# Fitting a Nanobody to a Bacterial Glutathione S-Transferase

A surface rich in arginine and lysine, interspersed with acidic and hydrophobic side chains, poses a chemical problem: a binder must cover the nonpolar patches while compensating any charge it takes away from water. Here that surface belongs to a glutathione S-transferase from Pseudomonadota, and the binder is a nanobody. Every structure and outcome below is a model's prediction, and none is an experimental result.

Target sequence: MRPILYSFRRCPYAMRARLAIASAGLEVELREIVLRDKPRAMLEASPKGTVPVLITETGVIEESRDIMDWALTQNDPEGLRQMPDAGEDWITQIEGPFKTALDRYKYETRYQNVEPTAERDKAAQILLQAEPRLRTNPWLFGDTPTLADLATITFVRQYAMVDHTWFAAQDWVGVNGWLDRFLASDRFAQIMQKYPKWEPAAEPLIFSEKVG

Starting nanobody: EVQLLESGGGEVQPGGSLRLSCAASGFTDNNYQMSWYRQAPGKQREWVSTIYPDGWTAYAESVKGRFTISRDNAKNTLYLQMSSLRAEDTAVYYCAKTEYDDDEGDEVGDETDYWGQGTLVTVKP

Numbering runs sequentially along each chain, and residues are the nanobody's unless marked as the target's. Each round mutates the baseline, the best design so far.

## Round 1: Ala58→Trp/Asp101→Leu

Ala58 lies in CDR2 and Asp101 in CDR3. The starting design cannot be placed reliably on the target, so their contacts are unknown. If we introduce Ala58→Trp/Asp101→Leu, should we expect the binder to improve?

Result: No, expect a decline. The variant's placement is also uncertain, leaving no contacts to explain the loss.

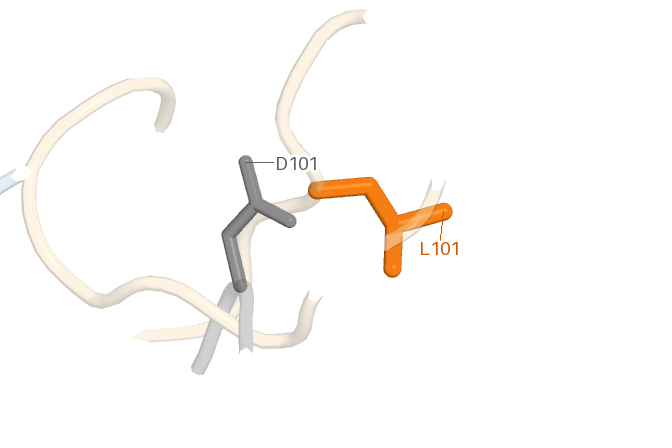
Asp101→Leu, with the old binder laid onto the new pose; close-ups show old side chains gray, new ones orange and target residues blue, though none is near enough here. Dashes in these pictures mark polar contacts in a single prediction; some don't hold up in repeat predictions, and the text doesn't count them.

## Round 2: Tyr100→Leu/Val108→Gln

Both residues sit in CDR3, with no established partners. Does Tyr100→Leu/Val108→Gln lose or gain affinity relative to the baseline?

Result: It is predicted to lose affinity. An aromatic ring disappears and a nonpolar side chain turns polar, but neither change can be singled out, and the pose remains unresolved.

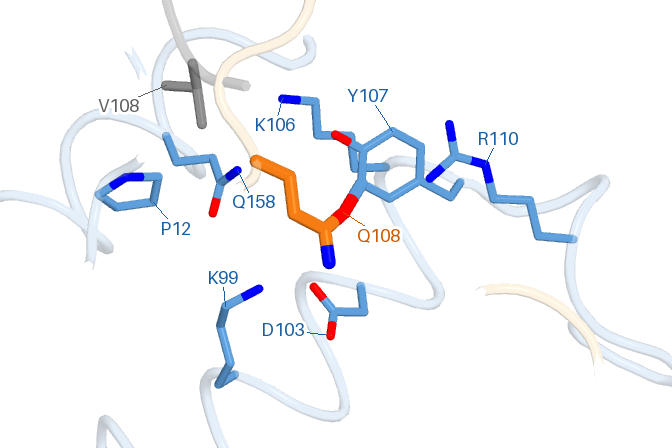
Val108→Gln near target Pro12, Lys106, Tyr107 and Gln158, with the old binder laid onto the new pose.

## Round 3: Asp102→Pro

The contacts of Asp102, in CDR3, are likewise unknown. Does Asp102→Pro retain, exceed or fall short of the baseline's binding?

Result: Its predicted binding falls short. Proline removes a charge and restricts the backbone, but without a dependable pose the cause stays open.

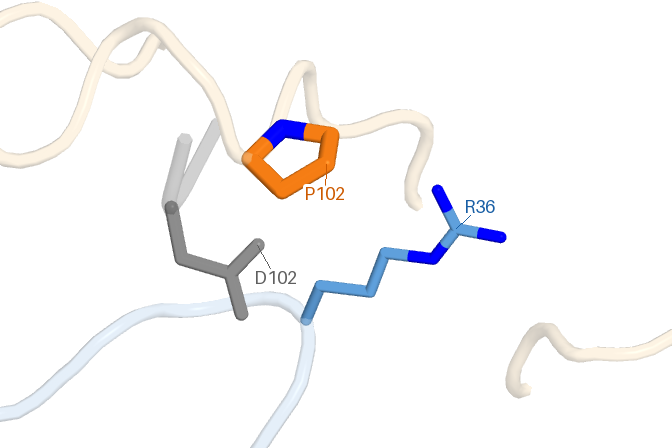
Asp102→Pro beside target Arg36, with the old binder laid onto the new pose.

## Round 4: Asp54→Ile/Asp103→Asn

Asp54 in CDR2 and Asp103 in CDR3 have no assignable contacts. Should Asp54→Ile/Asp103→Asn be considered a gain-of-binding variant?

Result: No, it is expected to lose binding. Removing negative charge may be unhelpful against a basic surface, though no trustworthy structure supports that inference. The starting design remains the baseline.

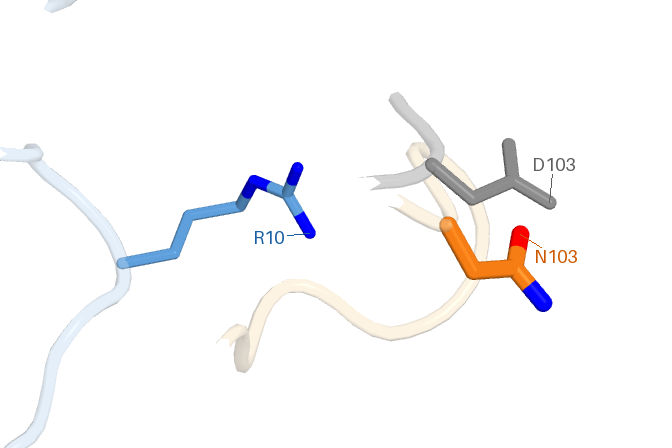
Asp103→Asn beside target Arg10.

## Round 5: Trp56→Tyr

Trp56 is a CDR2 residue whose partners are undetermined. Does Trp56→Tyr hurt or help binding?

Result: It helps in the prediction and becomes the baseline. The nanobody now has a defined pose, with Tyr56 resting against target Arg40 and Leu43. The smaller ring may fit this helical patch more easily while still covering nonpolar surface.

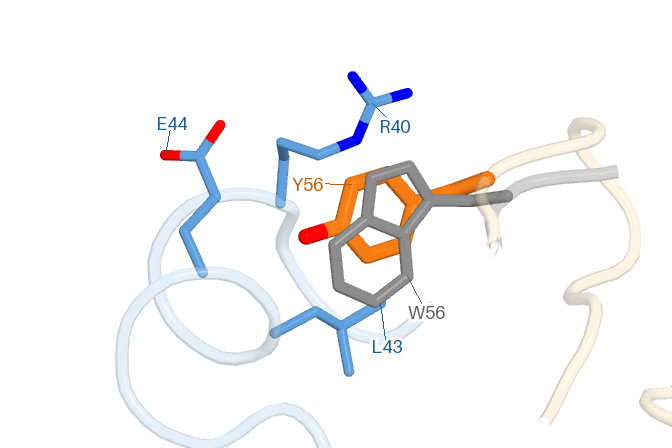
Trp56→Tyr with target Arg40, Leu43 and Glu44.

## Round 6: Tyr52→Asn

Tyr52, in CDR2, also lies against target Leu43. If we introduce Tyr52→Asn, should we expect an improvement?

Result: No, expect a steep decline. The model no longer settles on a pose. Short, polar asparagine probably cannot cover the leucine as an aromatic ring does.

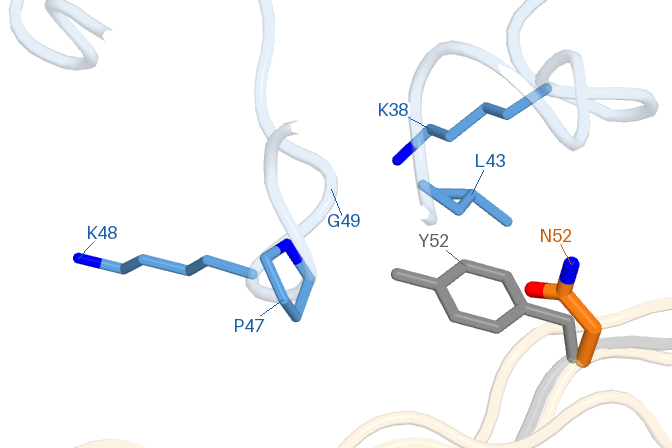
Tyr52→Asn, laid onto the earlier pose, near target Leu43, Pro47, Lys48 and Gly49.

## Round 7: Glu111→Gly

Glu111, in CDR3, contacts target Leu35 and forms a salt bridge with target Lys38. Does Glu111→Gly lose or gain affinity?

Result: It loses a great deal of predicted affinity, and its placement becomes unreliable. Glycine supplies neither the charge nor the side-chain carbons for those contacts, and it may also loosen the loop.

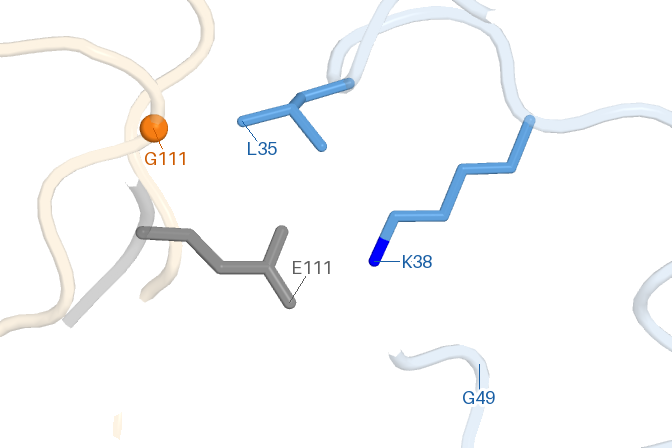
Glu111→Gly with target Leu35, Lys38 and Gly49.

## Round 8: Asp106→Ser/Asp110→Gly

In CDR3, the backbone of Asp106 hydrogen-bonds to target Arg10. Asp110 forms a salt bridge with target Lys99 but also sits near the like charge of target Asp103. Does Asp106→Ser/Asp110→Gly retain, exceed or fall short of the baseline's binding?

Result: Its predicted binding far exceeds it, and both mutations join Tyr56 in the baseline. Ser106 keeps the backbone bond, while Gly110 only grazes target Phe8, Cys11 and Leu35. In the framework, Glu1 now meets target Gln112, which loses its hydrogen bond to the nanobody's Gln117. Val2 gains packing and a backbone-to-backbone hydrogen bond with target Arg110.

Relief of repulsion and crowding at position 110 may outweigh the lost salt bridge, but neither mutation is tested alone, so the credit belongs to the pair.

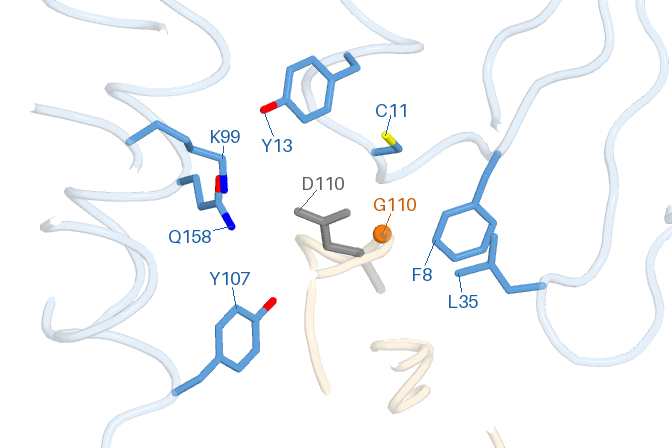
Asp110→Gly among target Phe8, Cys11, Leu35 and Lys99.

## Round 9: Gly109→Asp

Gly109, in CDR3, makes a backbone-to-backbone hydrogen bond with target Arg10. Should Gly109→Asp count as a gain-of-binding variant?

Result: No, modelled binding drops sharply. Asp109 still bonds to target Arg10 through its backbone and touches target Tyr107. Asp101 gains a hydrogen bond to target Arg10, and Asp102 gains bonds to the backbone of target Leu35 and Arg36. However, Val2 loses its hold on target Arg110, and Tyr52 its bond to target Gly49. Making room for a side chain seems to shift the nanobody, so local gains come at a cost farther away.

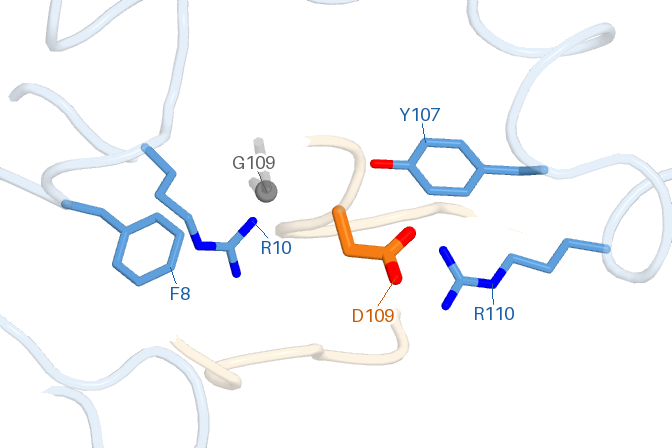
Gly109→Asp with target Phe8, Arg10, Tyr107 and Arg110.

## Round 10: Tyr52→Lys

In this baseline, Tyr52 covers target Leu43 and hydrogen-bonds to the backbone of target Pro47, Lys48 and Gly49. Does Tyr52→Lys hurt or help?

Result: It is predicted to hurt badly, leaving no dependable pose. Neither lysine nor asparagine replaces tyrosine, which suggests that the site favors a rigid ring carrying a well-placed hydroxyl.

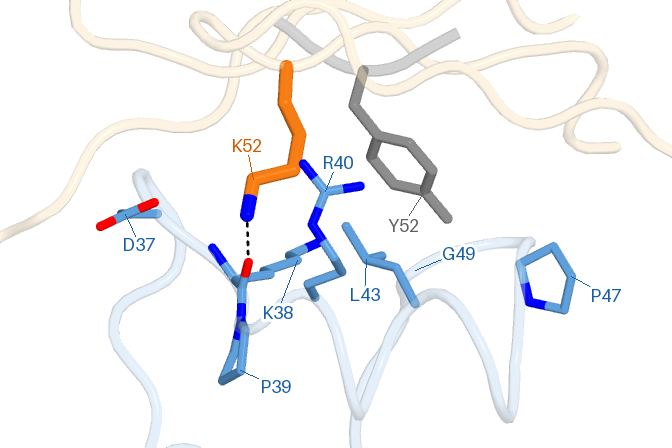
Tyr52→Lys among target Lys38, Arg40, Leu43, Pro47 and Gly49.

## Round 11: Tyr114→Asp

Tyr114, at the end of CDR3, leans on target Arg110 and Tyr111. If we introduce Tyr114→Asp, should we expect a better binder?

Result: No, expect a large decline, with the binding arrangement now unclear. Aspartate could in principle pair with arginine, but the ring's broad contact probably matters more here.

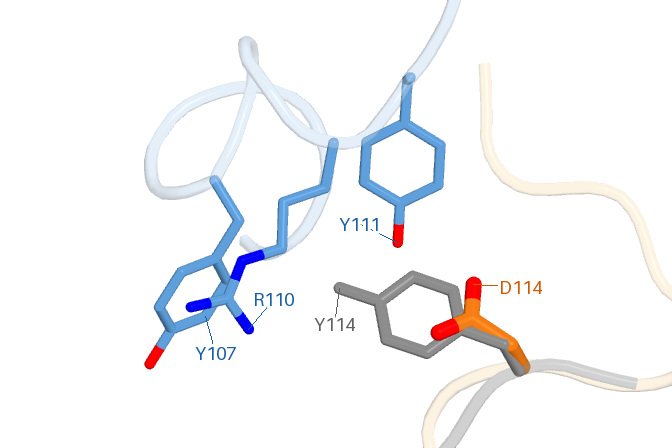
Tyr114→Asp, laid onto the earlier pose, beside target Tyr107, Arg110 and Tyr111.

## Round 12: Asp103→Glu/Glu107→Trp

In CDR3, the backbone of Asp103 bonds to target Arg10. Glu107 holds target Arg157 by a salt bridge and a backbone hydrogen bond, and touches target Met161. Does Asp103→Glu/Glu107→Trp lose or gain affinity?

Result: Computed affinity falls heavily, and no clear pose emerges. Trading a salt bridge for a bulky ring is the likelier cause, although the longer acid at position 103 may contribute.

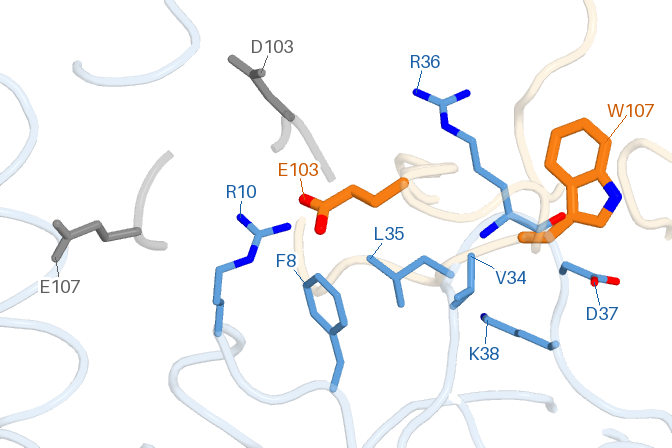
Asp103→Glu/Glu107→Trp, laid onto the earlier pose, with target Phe8, Arg10, Leu35 and Arg36.

## Round 13: Tyr100→Val/Ser106→Trp

Within CDR3, Tyr100 rests on target Leu35 and Arg36, and the backbone of Ser106 bonds to target Arg10. Does Tyr100→Val/Ser106→Trp retain, exceed or fall short of the baseline's binding?

Result: It falls far short in the prediction and cannot be positioned with confidence. As in round 2, losing the Tyr100 ring accompanies a decline, but both rounds include a second mutation. Tryptophan could also be crowding the loop.

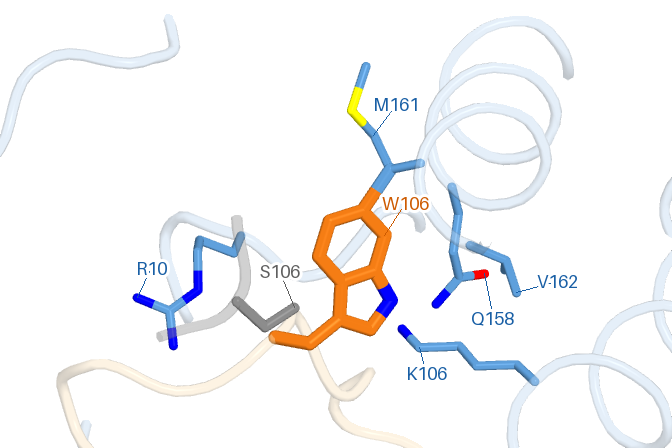
Ser106→Trp with target Arg10, Lys106, Gln158, Met161 and Val162.

## Round 14: Gly110→Ile

Gly110, in CDR3, makes only faint contact with target Phe8, Cys11 and Leu35. Should Gly110→Ile be considered a gain-of-binding variant?

Result: No, it is predicted to lose binding. Ile110 nestles against target Cys11, Pro12 and Tyr107, and Thr112 gains a hydrogen bond to target Arg110. Yet Glu1 and Val2 lose their contacts with target Gln112 and Arg110. These are also absent with Asp110, suggesting that bulk here, charged or not, keeps the framework from settling onto the target.

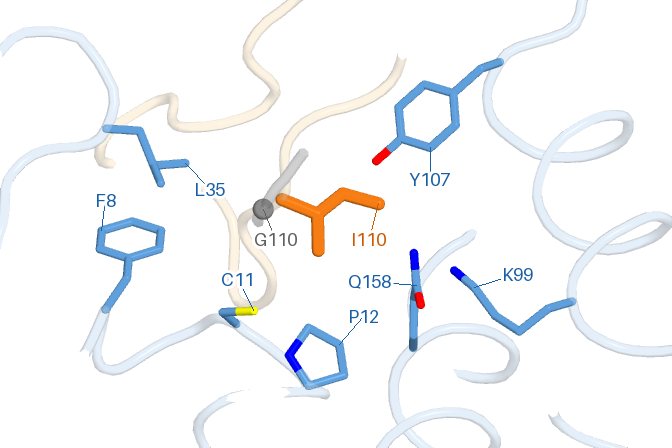
Gly110→Ile among target Phe8, Cys11, Pro12, Leu35 and Tyr107.

## Round 15: Val108→Thr/Glu111→Ser

In CDR3, Val108 fits against target Pro12, Gln158 and Met161, while Glu111 touches target Leu35 and pairs with target Lys38. Does Val108→Thr/Glu111→Ser hurt or help?

Result: It hurts predicted binding. Thr108 keeps contact with target Gln158 and Met161 and adds hydrogen bonds to target Lys106 and, through its backbone, target Arg10, but leaves target Pro12. Ser111 merely brushes target Leu35. The missing salt bridge is a plausible cause, consistent with round 7, though threonine may share the blame.

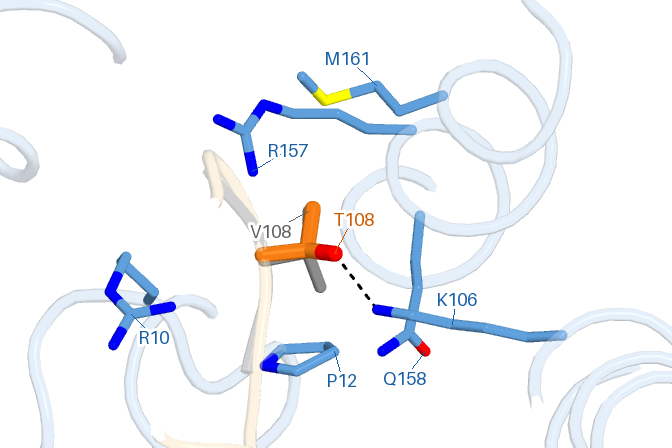
Val108→Thr with target Arg10, Pro12, Lys106, Gln158 and Met161.

## The best design and what this target wants

The round 8 design, Trp56→Tyr/Asp106→Ser/Asp110→Gly, ranks highest. Its predicted binding is far better than that of the start, although its modelled interface is only moderately certain.

Final nanobody: EVQLLESGGGEVQPGGSLRLSCAASGFTDNNYQMSWYRQAPGKQREWVSTIYPDGYTAYAESVKGRFTISRDNAKNTLYLQMSSLRAEDTAVYYCAKTEYDDDEGSEVGGETDYWGQGTLVTVKP

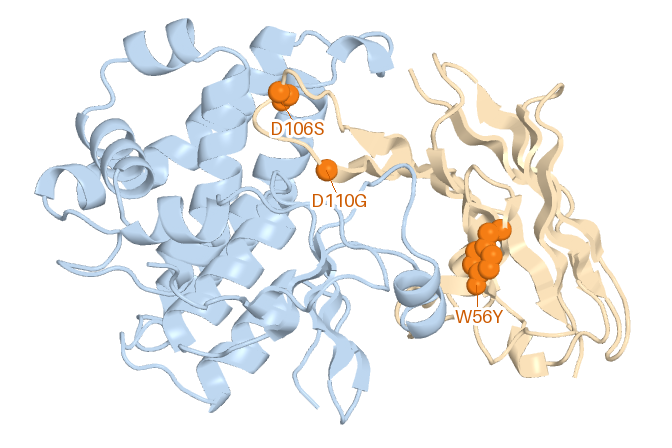
The whole final complex, with the target pale blue, the binder pale orange and side chains that differ from the start as orange spheres.

The predictions favor tyrosines for packing: Tyr52 and Tyr56 around target Leu43, Tyr114 against target Arg110 and Tyr111, and, less certainly, Tyr100 against target Leu35 and Arg36. They favor acids with well-placed basic partners, most clearly Glu111 with target Lys38, and probably Glu107 with target Arg157. Asp54, Asp101 and Asp102 form further salt bridges with target Arg40, Lys106 and Arg36, respectively.

Where CDR3 runs past target Arg10 and Pro12, compact residues fare best: nonpolar Val108, glycine at 109 and 110, and Ser106, whose separate contribution is unknown. The predictions argue against replacing those tyrosines, breaking the Glu111 salt bridge, placing an acid near target Asp103 or enlarging either glycine. Extra local contacts there appear to be a poor trade for those lost elsewhere on the interface.